Interviewer: How does a small helical binder grip a site made mostly of loops, where aromatic and aliphatic side chains sit among charged ones? The target is a response regulator transcription factor from Vibrionaceae.

Its sequence is: MRILIVEDSVVIAEGLKKILSEQGFAVDMFHSGEQASHAIQTQQFDLLLLDLGLPDCDGLHILRNLRQTKRNLPILIISARAALKERILGLNEGADDYLCKPFEAEEVVARVHALLRRAASRVNNVIEHGQLTFNIVSKKVTFYGTDVLLHRRESSVLECLLSNVERVVSKPQIVQHISSFDDELSETAIETYISRLRKKFMPDLNIRTVRGLGYMLGKPTND

The starting minibinder, 84 residues long, is: DNAPMFFKVFFLLNQRGVLTEDEGDALRSAYDERGADAAQDVLFARADRFIAEIRRKGDAELLRLLGEFLARNAEARARAIARQ

A model of the two together, with the target as the first chain:
């Protein structure tokens, strides 16, 4: 899962990046509306943290433009504008949630997970796939009721496949979902992580190579 | 048909370090190339080694599970051994 932070305060942006990176998210940050708009046009993000008080524009303008083109992108407004009318305006313009400054780190994390869960039409933070369970928050994985320890990149790749069951996901798409602009993650590294996942979940996890296109997690084998 | 039990046994044998690297590769190759029945035959041919290793590790739960699986499949195991 890849999160974009748009916040003009370097201190706040770095703090949010640290908190969300510790949750296993790939995190990018920009300090202006212009930079953010360019990144959103060229890259895919799973959630946007948007400060309304940007140095070059009103963040509500960015929100309106995004809702014209990126209707399904979850947007959490983070703003010092605490008045009830300001919160109502942000939500009516299409934000999915509104968080007033100052905020607690744990509240940001909880709201991010709630928005991502809602976007995926899940009622809880556990994905079930045959004998596999994956907790999106804790990153805990079980297979046949037994804990399976995964490295951070392996867990991120597995989550990407579980979010796209029966759909082909290309190596570039996987890289884009699990890395930030500052990461140098190769498509060859994806092959290594897929190989490790296949070995750890042998033989029952149906990860298929679709020649020339990418990888697909098929239906569970016991249906 | 014992496919779900076979998969659980295979996974646990691998995860708990009972399979050698060569045995894990053989089971995986048989499964990937010829399917579950071929992989099951490879498992049956090596079952006595797996039992010995599980006993050495003291994993009573896995020993009981493997024993139940082998008992339900005694004829198929006998045929797989005879081919060796």
């Amino acid at each position: 899962m890849r999160i974009l932070i748009v916040e003009d305060s370097v201190v706040i942006a770095e703090g949010l990046k640290k908190i969300l990176s510790e949750q296993g998210f790939a995190v990018d940050m920009f300090h202006s509306g212009e930079q953010a708009s360019h990144a959103i046009q060229t890259q895919q993000f799973d959630l946007l943290l948007l400060d309304l008080g940007l140095p070059d524009c009103d963040g509500l303008h960015i929100l309106r433009n995004l809702r014209q083109t990126k209707r399904n992108l979850p947007i959490l407004i983070i703003s010092a504008r605490a008045a009830l009318k300001e919160r109502i305006l942000g939500l009516n313009e299409g934000a999915d949630d509104y968080l007033c400054k100052p905020f607690e780190a744990e509240e940001v994390v909880a709201r991010v997970h709630a928005l991502l869960r809602r976007a995926a039409s899940r009622v809880n933070n556990v994905i079930e796939h045959g004998q596999l369970t994956f907790n999106i928050v804790s990153k805990k994985v079980t297979f046949y009721g037994t804990d399976v320890l995964l490295h951070r990149r392996e867990s991120s790749v597995l989550e990407c496949l579980l979010s796209n069951v029966e759909r082909v996901v290309s190596k570039p798409q996987i890289v884009q979902h699990i890395s930030s602009f500052d990461d140098e993650l190769s498509e060859t590294a994806i092959e290594t992580y897929i190989s490790r996942l296949r070995k750890k979940f042998m033989p029952d996890l149906n990860i298929r190579t679709v020649r020339g296109l990418g990888y697909m997690l098929g239906k569970p084998t016991n249906d | 048909d014992n496919a779900p039990m076979f998969f659980k046994v295979f996974f646990l044998l691998n995860q708990r370090g009972v399979l050698t690297e060569d045995e894990g590769d053989a089971l995986r190759s048989a499964y990937d190339e010829r399917g579950a029945d071929a992989a099951q035959d490879v498992l049956f041919a090596r079952a006595d080694r797996f039992i010995a290793e599980i006993r050495r590790k003291g994993d009573a739960e896995l020993l009981r599970l493997l024993g139940e699986f082998l008992a339900r499949n005694a004829e198929a195991r006998a045929r797989a051994i005879a081919r060796q």

Designer: It has to cover the nonpolar surface while leaving nearby polar groups satisfied. All structures and outcomes here are computed predictions, untested by experiment. Each step alters the template, meaning the best design so far.

Interviewer: If we make Phe11Gln, do we lose affinity?

Designer: Yes, predicted affinity falls. Phe11, in the binder's first helix, rests against the target's Phe143, Tyr144 and Val148. With glutamine there is no reliable binding pose, probably because an amide suits that hydrophobic patch poorly.

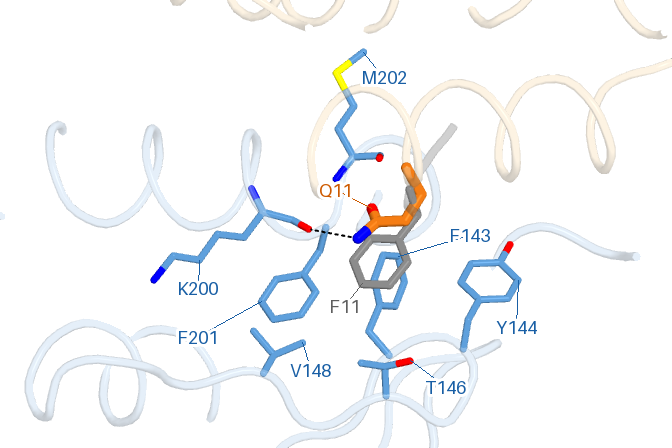
Phe11Gln, with the old side chain gray, the new one orange, and target residues including Phe143, Tyr144 and Val148 blue. The close-ups each come from a single predicted structure, whose polar contacts are dashed; the discussion ignores those that don't recur across predictions.

Interviewer: How does Arg28Ala affect recognition of the target?

Designer: Predicted recognition suffers. Arg28, in the second helix, lies against the target's Met202. Alanine presumably cannot reach that far, and the binder's placement becomes uncertain.

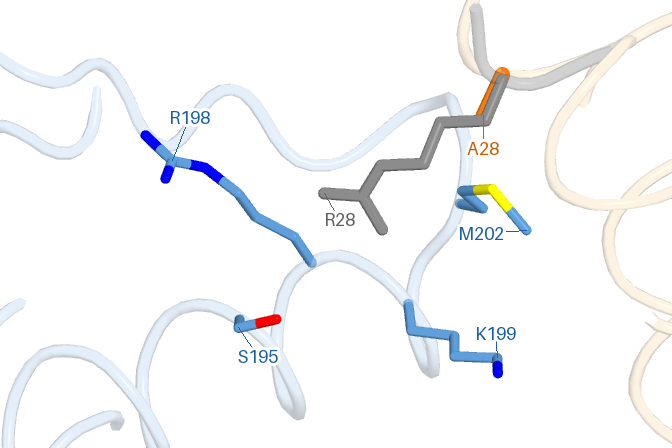
Arg28Ala, overlaid on the earlier pose, near target Lys199 and Met202.

Interviewer: True or false: with Gly24Phe, the binder no longer binds as well as the template.

Designer: True, it is predicted to bind less well. Gly24, in the second helix, only grazes the target's Met202. The variant has no convincing pose, so a ring may crowd that spot.

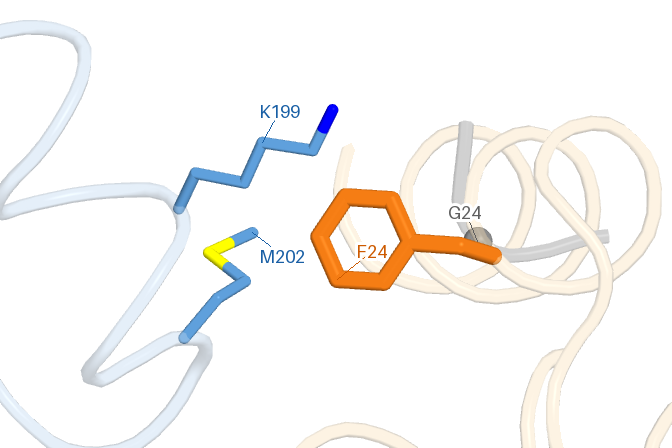
Gly24Phe beside target Lys199 and Met202.

Interviewer: Rate Phe7Ser + Phe11Val + Gln15Leu: helps, hurts, or neutral?

Designer: Hurts, in the prediction, and the docking becomes unreliable. These first-helix substitutions remove one ring from the target's Pro203 and Asp204, another from its hydrophobic patch, and the glutamine that hydrogen bonds to its Asp147 backbone. None can be blamed individually.

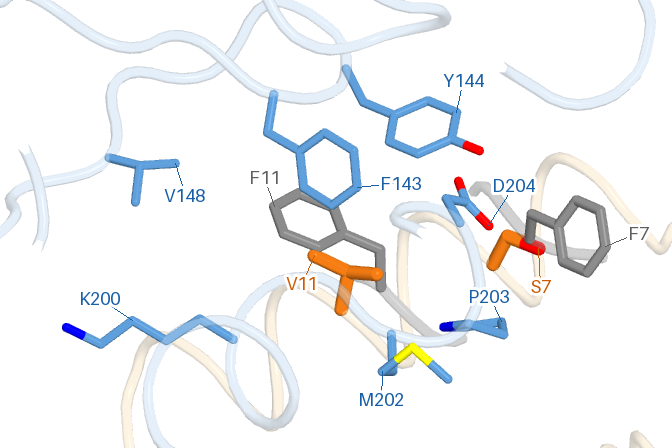
Phe7Ser + Phe11Val with target Phe143, Tyr144, Pro203 and Asp204.

Interviewer: How does Arg28His stack up against the template?

Designer: Behind it on predicted binding, with no dependable pose. The shorter, stiffer histidine may fail to reproduce arginine's packing against the target's Met202. The starting design remains the template.

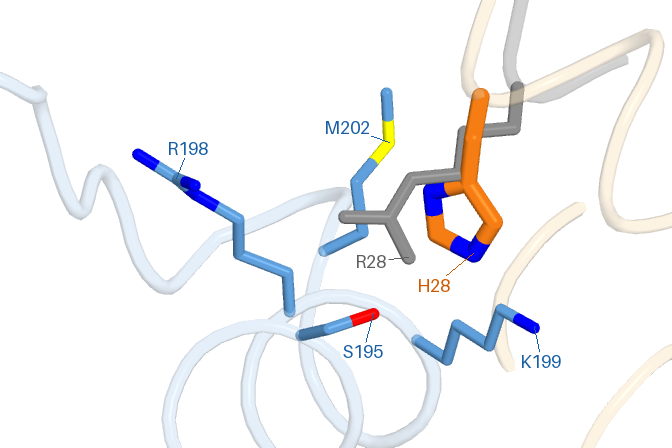
Arg28His near target Lys199 and Met202.

Interviewer: Does the Phe7Arg variant still hold onto the target as well?

Designer: Yes, and it is predicted to hold better, so it becomes the template. Arginine keeps phenylalanine's contacts with the target's Pro203 and Asp204 and adds Tyr144 and Thr221. It also forms salt bridges with Asp204 and Asp223, and hydrogen bonds to Tyr144 and the Asn222 backbone. A long, positively tipped side chain seems to suit this acidic corner. Elsewhere, binder Leu12 now meets target Thr146.

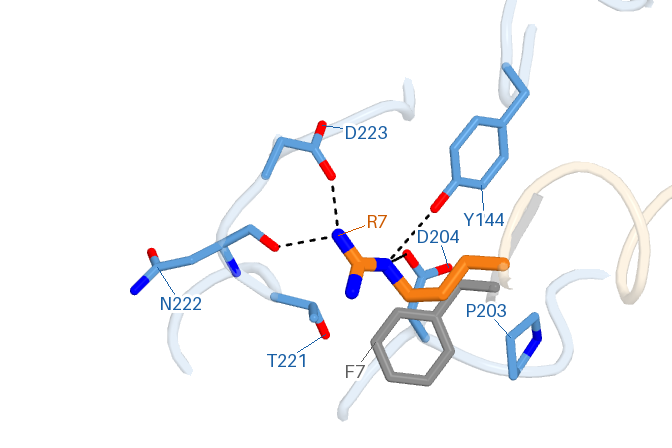
Phe7Arg among target Tyr144, Pro203, Asp204 and Asp223.

Interviewer: Does Asn14Ile cost us affinity?

Designer: Yes, predicted affinity falls sharply. Asn14, in the first helix, hydrogen bonds to the target's Lys199 backbone and touches Met202. Isoleucine's side chain cannot make that bond, which may be why no clear pose emerges.

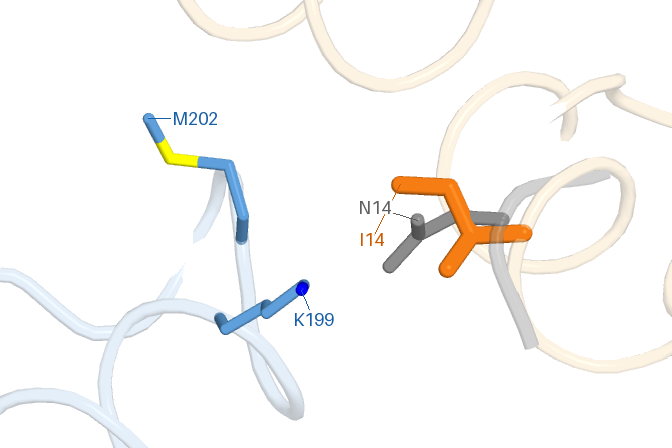
Asn14Ile beside target Lys199 and Met202.

Interviewer: Help me understand what Lys8Arg + Gly24Ala + Arg28Tyr does to recognition.

Designer: Modelled recognition looks essentially the same, so the template stays. Position 8, in the first helix, still contacts target Tyr144, and position 24 still just brushes Met202. Tyrosine covers Met202 and Pro203 but lacks the hydrogen bond that Arg28 makes to the Pro203 backbone in this template. Binder Asn14 also loses its Met202 contact. Gains and losses could be cancelling.

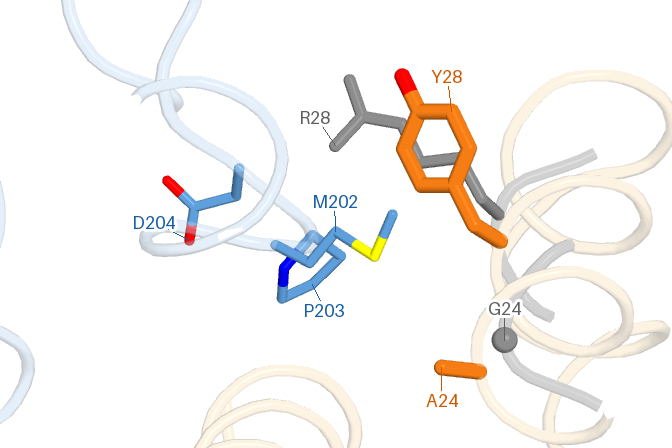
Gly24Ala + Arg28Tyr with target Met202, Pro203 and Asp204.

Interviewer: True or false: Arg28Gln weakens binding.

Designer: False; it is predicted to bind far better, and is carried forward. Like arginine, glutamine lies against the target's Met202 and Pro203 and hydrogen bonds to the Pro203 backbone, while binder Asn14 loses touch with Met202. These contacts don't explain so large a gain.

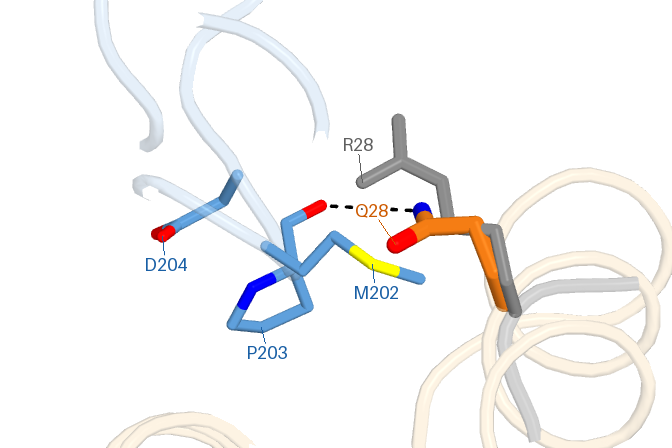
Arg28Gln with target Met202, Pro203 and Asp204.

Interviewer: Does Gln28Met help, hurt, or do neither?

Designer: It hurts predicted binding. Methionine keeps the packing on target Met202 and Pro203 but loses the backbone hydrogen bond, suggesting that glutamine's amide contributes. Binder Arg7 and Phe11 also lose their packing against target Tyr144 and Thr146, respectively.

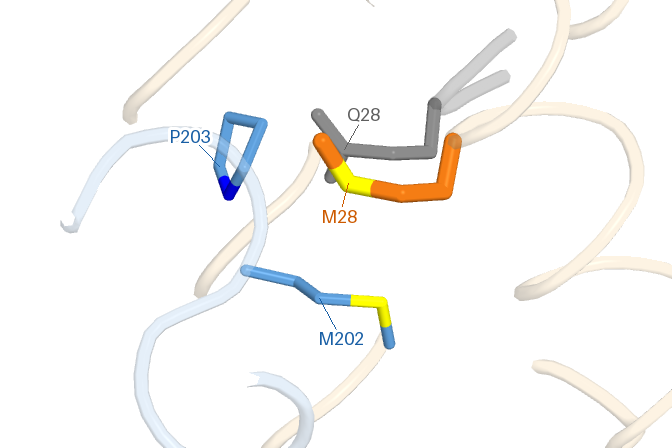
Gln28Met beside target Met202 and Pro203.

Interviewer: Where does Gln28Val stand against the template?

Designer: Far behind in the prediction, without a trustworthy pose. Short, branched valine probably cannot match glutamine's reach toward target Met202 and Pro203. It also offers no side-chain hydrogen bond and is less comfortable in a helix.

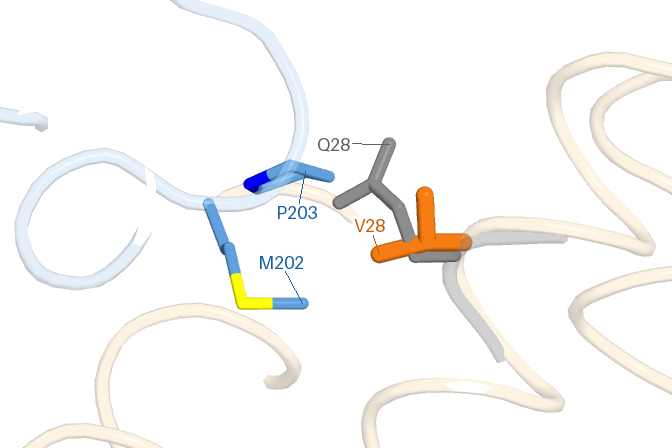
Gln28Val, overlaid on the earlier pose, with target Met202 and Pro203.

Interviewer: With Pro4Leu, does the binder hold on as well as before?

Designer: Yes, and even better as modelled, so Leu4 joins the template. Proline, early in the first helix, contacts only the target's Asp223. Leucine also reaches Gln131 and Tyr144, plausibly burying more surface. Binder Asp1 now sits near the like-charged Asp223, a possible drawback.

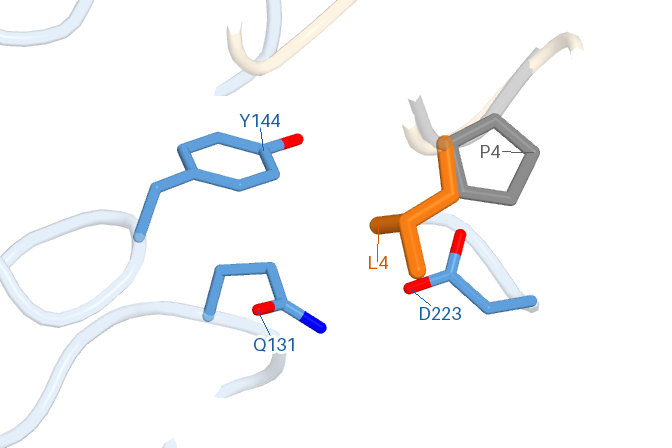
Pro4Leu with target Gln131, Tyr144 and Asp223.

Interviewer: If we make Lys8Glu, does affinity drop?

Designer: Yes, computed affinity drops steeply, and the binder cannot be placed with confidence. Lysine lies against the target's Tyr144. Reversing its charge may be unfavorable at a site with several aspartates.

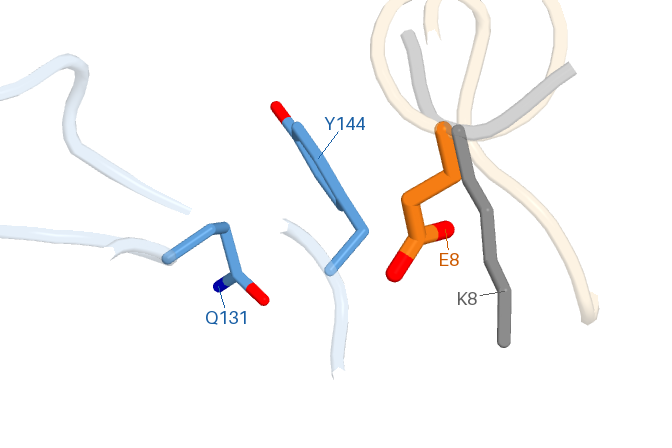
Lys8Glu, overlaid on the earlier pose, near target Gln131 and Tyr144.

Interviewer: What is the effect of Asp1Ser + Ala3Met + Gln15His on recognition?

Designer: Predicted recognition improves, and all three enter the template. Serine removes the N-terminal side-chain charge near target Asp223, while position 3 makes no lasting contact either way. Histidine keeps the hydrogen bond to the target's Asp147 backbone and adds contact with Val148. Binder Tyr31 also meets target Asp204. Less repulsion and extra packing could both help, but their shares can't be separated.

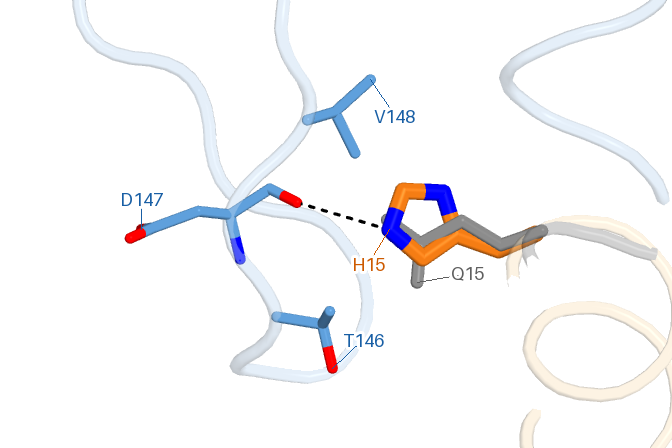
Gln15His beside target Thr146, Asp147 and Val148.

Interviewer: True or false: Lys8Phe binds less well than the template.

Designer: True, according to the prediction. Phenylalanine still touches target Tyr144, but binder Leu12 loses its contact with Thr146. Together with the glutamate result, this suggests that positive charge is useful here.

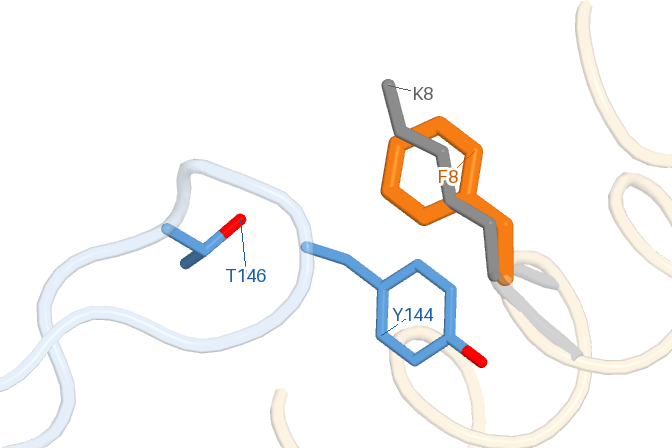
Lys8Phe with target Tyr144 and Thr146.

Interviewer: How do you rate Lys8Arg alone?

Designer: Neutral for predicted binding, so Lys8 stays. Arginine preserves both the charge and the contact with target Tyr144.

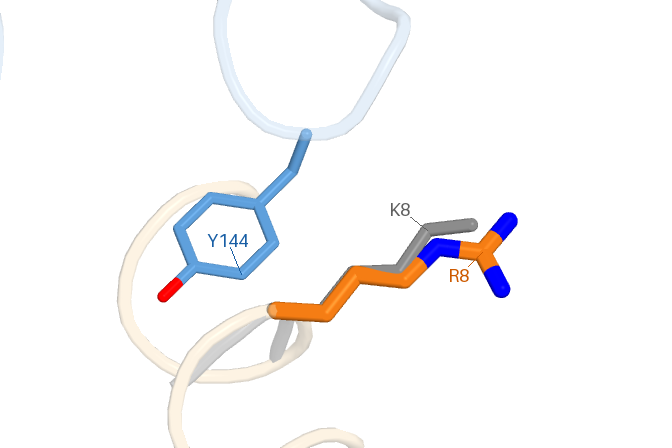
Lys8Arg beside target Tyr144.

Interviewer: How does Asn14Met compare with the template?

Designer: It falls behind on modelled binding. Methionine trades the hydrogen bond to the target's Lys199 backbone for packing against Met202. Binder Asp25 gains a salt bridge to Lys199, while binder Tyr31 loses contact with Asp204. As with isoleucine, a nonpolar side chain seems a poor replacement for that hydrogen bond.

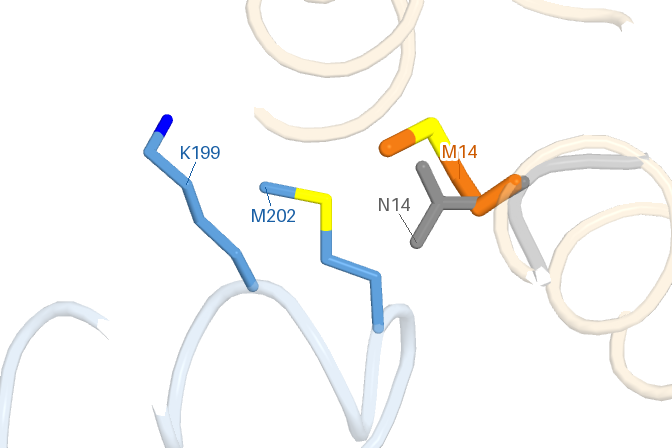
Asn14Met with target Lys199 and Met202.

Interviewer: Does Leu4Phe + Arg7Tyr + Leu12Phe keep the same hold on the target?

Designer: No, its predicted hold is much weaker. Both phenylalanines keep the leucines' contacts, with Phe4 adding target Asp223 and Phe12, also in the first helix, adding Tyr144. But Tyr7 retains only Pro203 and Thr221, losing Tyr144, Asp204 and the Asp223 salt bridge. Binder His15 loses Asp147 and Val148, and binder Phe11 loses Thr146. Lost charge, added bulk or both may be responsible.

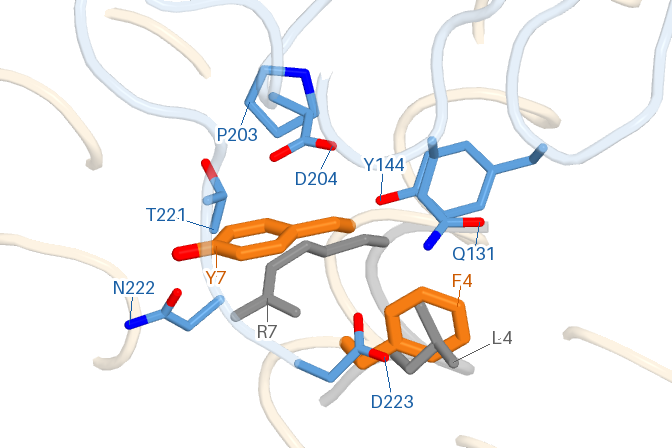
Leu4Phe + Arg7Tyr with target Gln131, Tyr144, Pro203, Thr221 and Asp223.

Interviewer: Which design comes out best overall?

Designer: The one carrying Asp1Ser + Ala3Met + Pro4Leu + Phe7Arg + Gln15His + Arg28Gln. It is predicted to bind far better than the start, with a confidently modelled interface.

Its sequence is: SNMLMFRKVFFLLNHRGVLTEDEGDALQSAYDERGADAAQDVLFARADRFIAEIRRKGDAELLRLLGEFLARNAEARARAIARQ

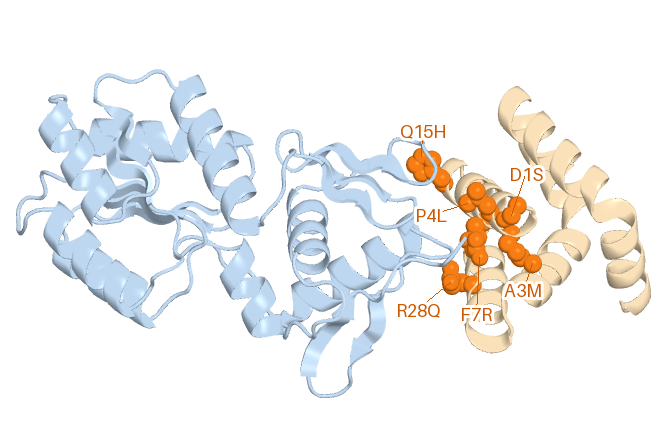
The final complex, with the target pale blue, the binder pale orange, and side chains that differ from the start as orange spheres.

Interviewer: So what does this target want from a binder?

Designer: The predictions favor a hydrophobic centre, with binder Phe11 on the target's Phe143, Tyr144 and Val148, and binder Phe10 on Met202 and Pro203. The binder's Leu4, Leu12 and Tyr31 extend that packing.

Around it, they favor hydrogen bonds to the target's backbone, from binder Asn14 to Lys199, His15 to Asp147 and Gln28 to Pro203. They also favor arginine at position 7, facing the target's aspartates, and lysine or arginine at 8. Binder Glu21 pairs with target Lys199, though, like Phe10 and Tyr31, it is never varied.

They argue against glutamine at 11, glutamate or phenylalanine at 8, nonpolar replacements at 14, a large ring at 24, and short or purely nonpolar side chains at 28.